# Fitting a nanobody to a DUF6883 protein

A proline sits in a helix of our target, a DUF6883 domain-containing protein from Alphaproteobacteria, offering its rigid, nonpolar ring as a surface to lean on. Our binder is a 125-residue nanobody. All structures and binding effects here are computed predictions, not measurements made at the bench.

Target sequence: MATLPNGGRALVEPEKLTGYILNLAHRTGRNKARVFLAALGLSTANANVLGNALSMAAQDSEAILGRTDAFGAHYAVEFVLENEGKRALVRSLWTIRTGEDFPRLVSAFVKDRSDG

Starting nanobody: DVQLVESGGGLVQPGGSLRLSCAASGRISSLYNMGWFRQAPGKAREFVVAITGGGNTKDAVSLEGRFTISRDNAKNTVYLQINSLRPEDTAVYYCASFYGYATLVHPDPDLYKYWGQGTLVTVSS

In silico complex, binder last:
Amino acid sequence: MATLPNGGRALVEPEKLTGYILNLAHRTGRNKARVFLAALGLSTANANVLGNALSMAAQDSEAILGRTDAFGAHYAVEFVLENEGKRALVRSLWTIRTGEDFPRLVSAFVKDRSDG
Amino acid sequence: DVQLVESGGGLVQPGGSLRLSCAASGRISSLYNMGWFRQAPGKAREFVVAITGGGNTKDAVSLEGRFTISRDNAKNTVYLQINSLRPEDTAVYYCASFYGYATLVHPDPDLYKYWGQGTLVTVSS
Repeated sequence: MATLPNGGRALVEPEKLTGYILNLAHRTGRNKARVFLAALGLSTANANVLGNALSMAAQDSEAILGRTDAFGAHYAVEFVLENEGKRALVRSLWTIRTGEDFPRLVSAFVKDRSDG
Repeated sequence: DVQLVESGGGLVQPGGSLRLSCAASGRISSLYNMGWFRQAPGKAREFVVAITGGGNTKDAVSLEGRFTISRDNAKNTVYLQINSLRPEDTAVYYCASFYGYATLVHPDPDLYKYWGQGTLVTVSS
């Protein structure tokens, strides 16, 4: 299986989680944040749950290369996350920037329920 | 913001050992990734050893295992143990940190946002 290149060195910035992905007040990200809360019980108060899961997924999960452009190579990694008895499929977006050799988290969102 | 202060540098003889300390101004959590870098006169800053928030360590292969990082959370302090000192180890040693979720060590100094002022280690007869 193809994994994220250098995924063990993937970087998840905590401010990406608390300031955007899980931020219910973010202008463009708040719908994603509401779905994380509803589907998984995740919020800025327990952002470490998502951060640890993203870091592990970047190392261990299958990655799909998307576009490659002047900014870098862009990948998707999907994984099932369980929290507080809830389960959901999370899609995370990563970029290996031109001139760097490790992935950085760009975004994440709940995609579909994996088992309805 | 975290302030980092190195100490323990000085003059040592070849073959000796030295322990450097890096005190952090605030409580360092498992999200702080800590590293040691060094810079000899006229040379680029180079990676020595680092420890992730989760406890994974990695040293520069060229240093042959002579440099060991450890961490004391109760004291908000990170240590560098240097053994079998050689004249080429003469440098200013810097403690550095970045905040984030990381599984493995990052040796690239550009990722480290917080830096100490450095402590000089001189190895001479």

Numbering runs sequentially along each chain, without an antibody scheme. That proline is the target's P14, touched by the binder's L31 in the CDR1 loop and Y99 and Y101 in CDR3. CDR3 also reaches a target loop spanning G8 to V12 and a helical face around N48 and S55. Each variant is built on the parent sequence, meaning the best design so far.

## 1. L31V + F98G + L104T

The binder's L31 rests on target P14 and F98 on target L11, while L104 lies against target G8, hydrogen bonding backbone to backbone. Carrying these swaps, the binder is predicted to attach less firmly.

No reliable bound arrangement emerges. Every swap trims a hydrophobic side chain, so lost packing is a plausible cause.

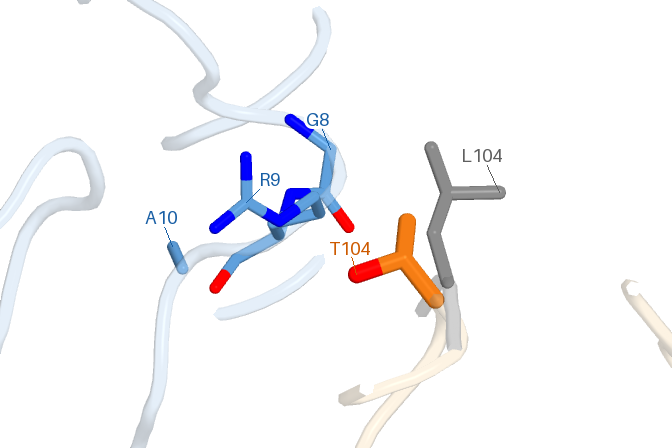
L104T laid onto the parent's pose near target G8, R9 and A10, with the old side chain gray, the new one orange and target residues blue. Dashes in these pictures mark polar contacts in a single prediction; the discussion ignores those that don't recur across predictions.

## 2. G100S + L111V

In CDR3, G100 only grazes target V12 and P14, and L111 leans on target F102. The prediction for this pair in the binder: much stronger binding.

S100 hydrogen bonds to the backbone of target V12. V111 keeps target F102 and adds L11, and the binder's T103 now meets target Q59. The small hydroxyl may help pin CDR3 to the target loop, though either swap could drive the gain. Both enter the parent sequence.

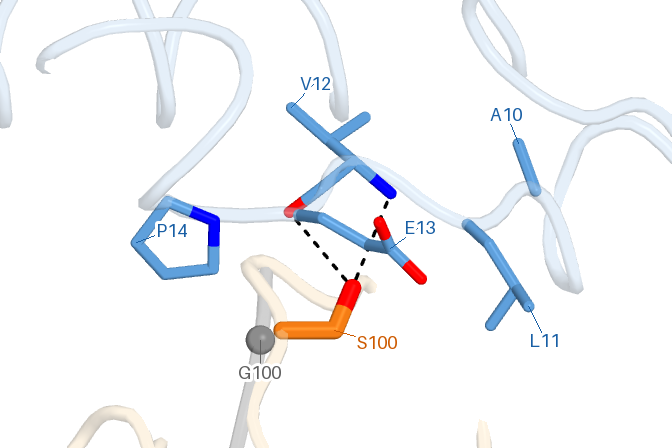
G100S beside target residues A10 through P14.

## 3. S100V + T103Y

S100 bonds to the target's V12 backbone, while T103 hydrogen bonds with target S55 and touches Q59. If these swaps are made, predicted binding is far poorer.

The binder's position becomes uncertain. Valine has no hydroxyl to offer, and tyrosine is probably too long to reproduce threonine's close-range bonds.

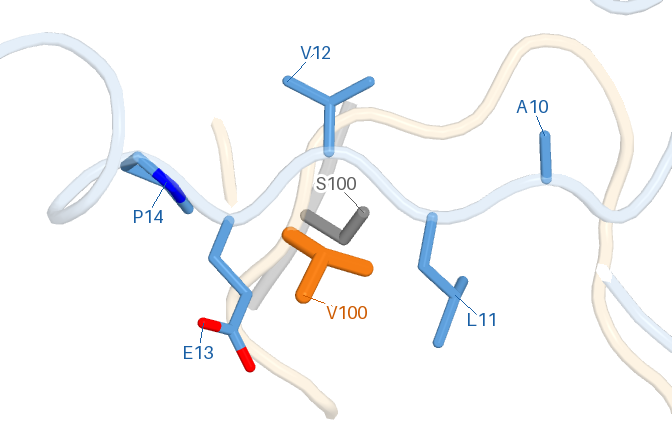
S100V near target L11, V12 and P14.

## 4. L31I + F98W + L104N

L31, F98 and L104 contact the target's P14, L11 and G8, respectively. Bottom line on this trio: poorer predicted binding.

I31 still rests on the proline, but W98 hardly reaches target L11, and N104 trades target G8 for a hydrogen bond to Q59. The binder's Y101, T103 and V111 also lose their packing against target N52, Q59 and L11, respectively. The new bond apparently cannot pay for a looser CDR3.

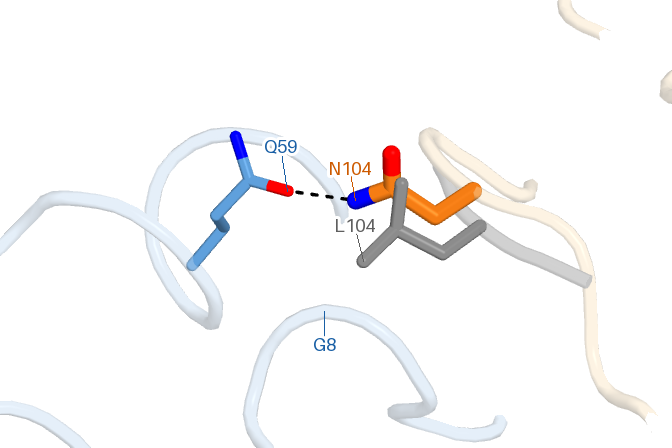
L104N with target G8 and Q59.

## 5. L31F + F98W + Y101H

L31 and F98 meet target P14 and L11. Y101 pairs its backbone with target V12 and nestles among V12, P14, L17, N48, G51 and N52. Introduced into this binder, the swaps are a large setback for computed binding.

No dependable complex results. Histidine is smaller and more polar than tyrosine and may fill that site poorly, although the bulkier rings at 31 and 98 could contribute.

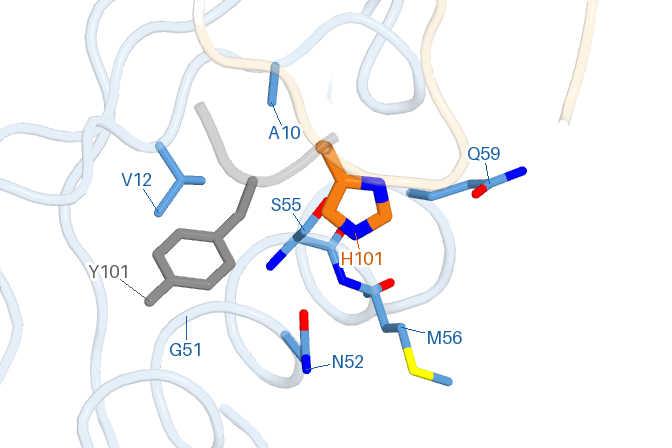
Y101H laid onto the parent's pose near target V12, G51, N52 and S55.

## 6. L31I + S100R + H106R

L31 touches target P14, S100 bonds to target V12, and H106 in CDR3 lies against target R9 and F102. These swaps greatly weaken modelled binding.

The new contacts are uncertain. Arginine may be too long for serine's spot, and at 106 it would bring positive charge close to the target's own R9.

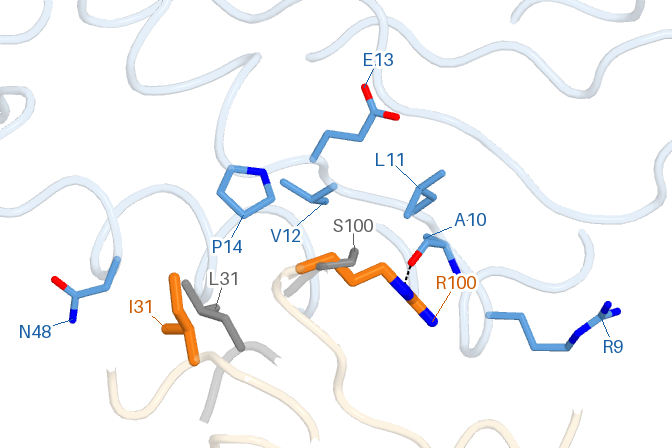
S100R and L31I with target R9 through P14 and N48.

## 7. Y99F + H106G

Y99 leans on target P14, and H106 on target R9 and F102. Carrying this pair, the binder is expected to attach far less firmly.

It finds no convincing placement. Glycine removes histidine's ring and makes the loop more flexible, a likely cost, but the missing hydroxyl at 99 cannot be ruled out.

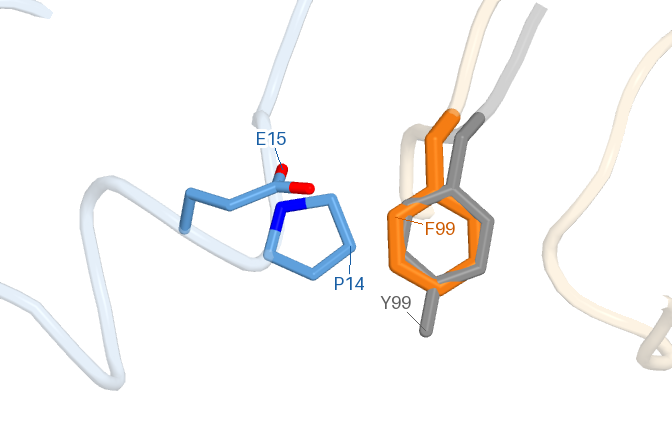
Y99F beside target P14 and E15.

## 8. Y99V + T103A + H106Y

Y99 covers target P14, T103 bonds with target S55, and H106 meets target R9 and F102. The forecast for these swaps in the binder: much weaker binding.

There is no trustworthy structure to inspect. Alanine cannot make side-chain hydrogen bonds, valine offers the proline less surface, and tyrosine needs more room than histidine. Any of these might matter.

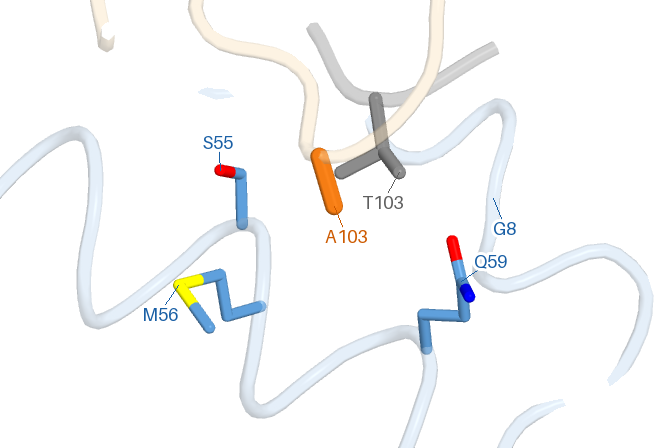
T103A among target G8, S55, M56 and Q59.

## 9. L31D + S100E + P107I

L31 sits on target P14, S100 bonds to target V12, and P107 in CDR3 just brushes target R9. If these swaps are made, binding is expected to be far poorer.

The bound geometry is unresolved. Acidic groups are costly to strip of water, which may count against them beside proline and valine. Replacing P107 could also relax the loop's shape.

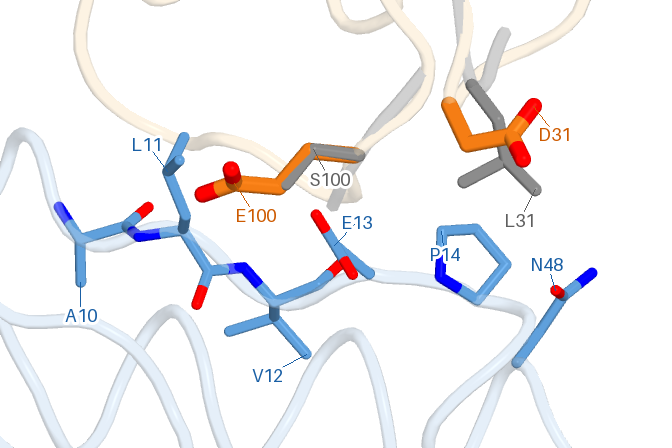
S100E and L31D laid onto the parent's pose near target V12, E13, P14 and N48.

## 10. Y101R + A102G

Y101 spans the target from V12 to N52, while its neighbour A102 scarcely meets target S55. Bottom line on this pair: much poorer computed binding.

The nanobody cannot be placed with confidence. A flexible, charged arginine seems a poor substitute for a broadly packed ring, and an adjacent glycine may loosen things further.

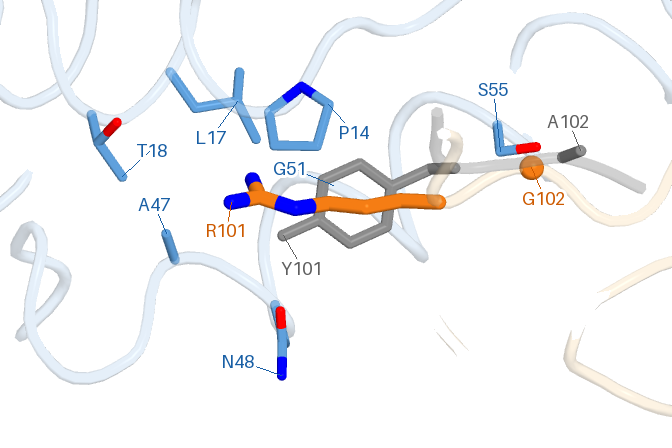
Y101R and A102G laid onto the parent's pose near target P14, L17, N48 and S55.

## 11. F98L + A102L + D108G

Within CDR3, F98 rests on target L11, while A102 and D108 only skim target S55 and F102, respectively. Introduced into this binder, the swaps are a large improvement for predicted binding.

L102 now packs against target R9, and the binder's H106 gains target L11. L98 only grazes that leucine, and G108 has no lasting contact. Leucine at 102 may suit the hydrocarbon stretch of arginine's side chain, and glycine may let the loop settle, but their effects cannot be separated. All three join the parent sequence.

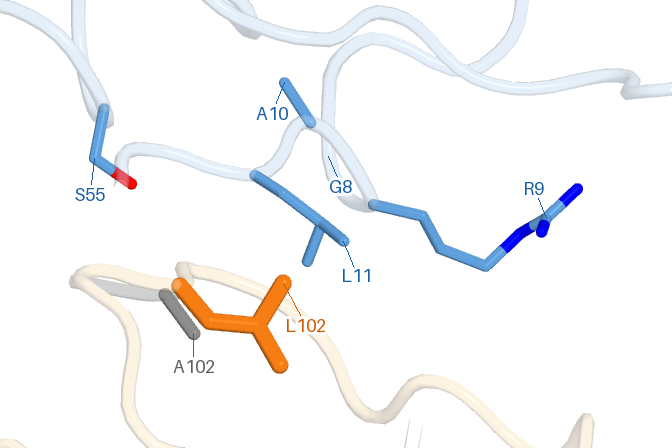
A102L with target G8 through L11 and S55.

## 12. L31R + L102R + V111I

L31 contacts target P14, L102 target R9, and V111 target L11 and F102. These swaps sharply weaken predicted binding.

No clear binding mode appears. Arginine at 102 could repel target R9, while arginine at 31 puts a charge where leucine had covered a nonpolar ring.

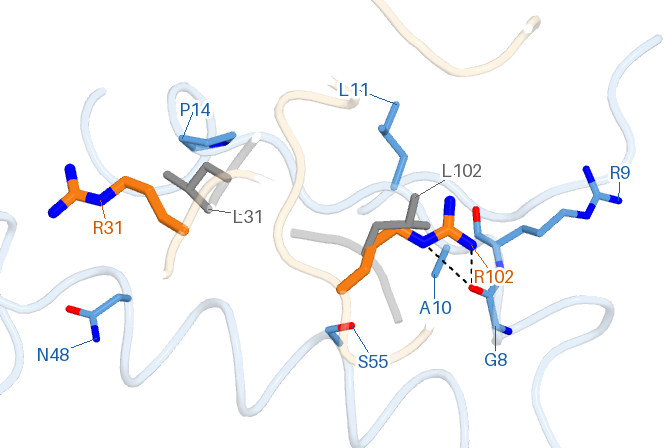
L102R and L31R near target R9, P14, N48 and S55.

## 13. Y101V + V105D + H106L

In this parent, Y101 adds a hydrogen bond with target N48 to its broad packing. V105 brushes target R9, and H106 lies against target R9, L11 and F102. Carrying these swaps, the binder is predicted to attach far less firmly.

Its placement is unreliable. Valine has neither tyrosine's reach nor its hydroxyl, and any attraction between D105 and target R9 seems unable to offset the loss of both rings.

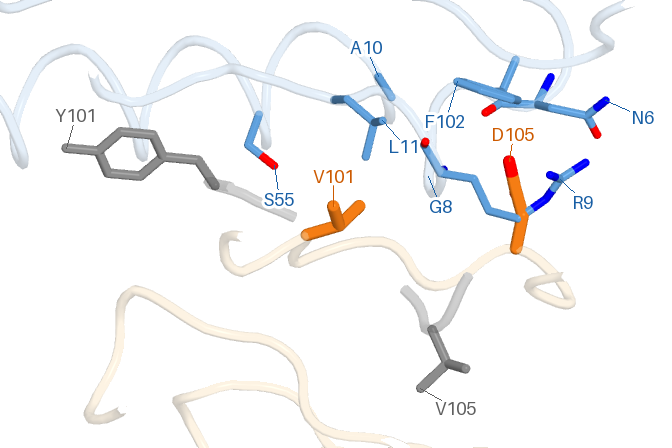
Y101V and V105D laid onto the parent's pose near target G8, R9, S55 and F102.

## 14. L102F + L104N

L102 leans on target R9, and L104 pairs its backbone with target G8. The computed effect of this pair in the binder: much weaker binding.

The new contacts cannot be read reliably. A rigid ring may fit poorly at 102, and L104N already accompanies loss of the target G8 contact in variant 4, so both are suspects.

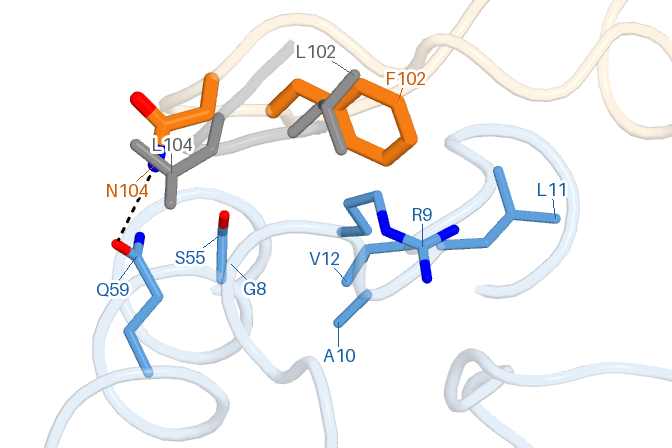
L102F and L104N with target G8, R9, S55 and Q59.

## 15. L31M + L98W + S100T

L31 touches target P14, L98 skims target L11, and S100 bonds to the target's V12 backbone. If these swaps are made, modelled binding is far poorer.

No settled structure explains why. Threonine keeps a hydroxyl, so crowding from its extra methyl group or from tryptophan is one possibility.

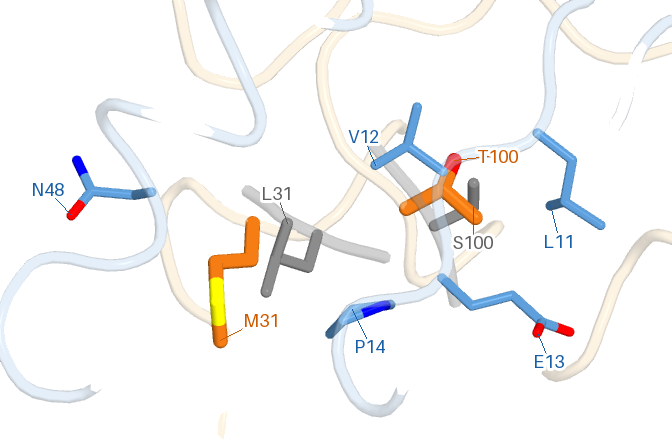
S100T and L31M near target V12, P14 and N48.

## 16. L98F + Y99G

L98 makes only glancing contact with target L11, while Y99 now covers target P14 and E15. Bottom line on these swaps: much poorer predicted binding.

The complex is again poorly defined. Earlier parents accommodate phenylalanine at 98, so losing the tyrosine ring is the likelier cause, although reversing F98L may cost something too.

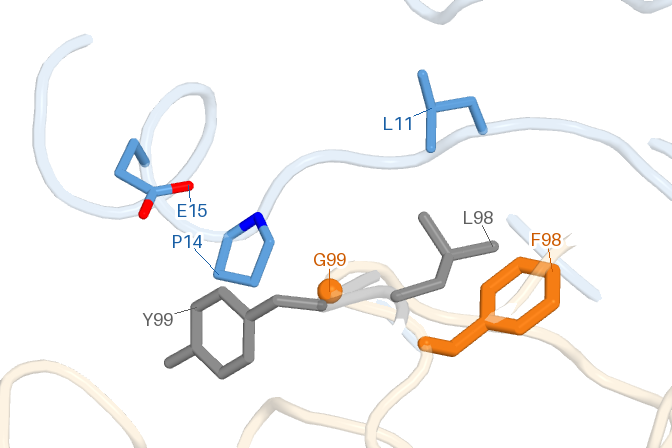
Y99G and L98F with target L11, P14 and E15.

## What this target wants from a binder

The best design is variant 11, carrying F98L + G100S + A102L + D108G + L111V, and it is predicted to bind far better than the starting nanobody.

Final sequence: DVQLVESGGGLVQPGGSLRLSCAASGRISSLYNMGWFRQAPGKAREFVVAITGGGNTKDAVSLEGRFTISRDNAKNTVYLQINSLRPEDTAVYYCASLYSYLTLVHPGPDVYKYWGQGTLVTVSS

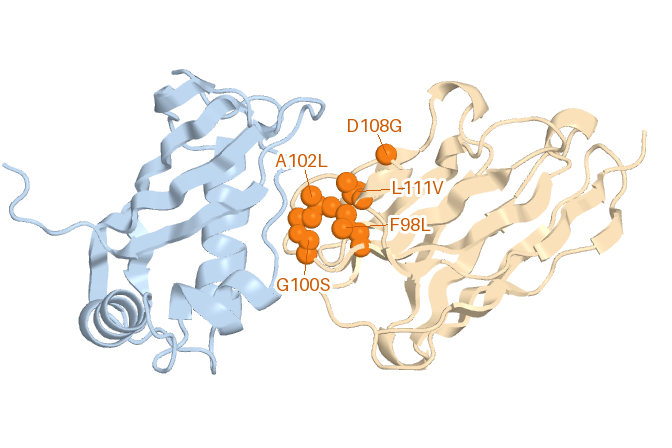
The whole final complex, with the target pale blue, the binder pale orange and side chains that differ from the start as orange spheres.

The predictions favor a CDR3 that combines backbone hydrogen bonds with close packing. Binder Y101 is central, bridging target V12 and P14 to the helical face around N48. Beside it, a small serine at 100 bonds to the target's V12 backbone. Threonine at 103 engages target S55, and leucine at 104 pairs its backbone with target G8.

Around these bonds, the predictions favor rings and modest hydrophobic side chains: L31 and Y99 on target P14, L102 on target R9, and H106 and V111 against target L11 and F102.

They disfavor new charges at binder positions 31, 100, 101, 102 and 106, anything bulkier than serine at 100, polar replacements at 104, and changes to Y99, Y101, T103 or H106. Because every variant combines swaps, these preferences remain inferences about individual positions.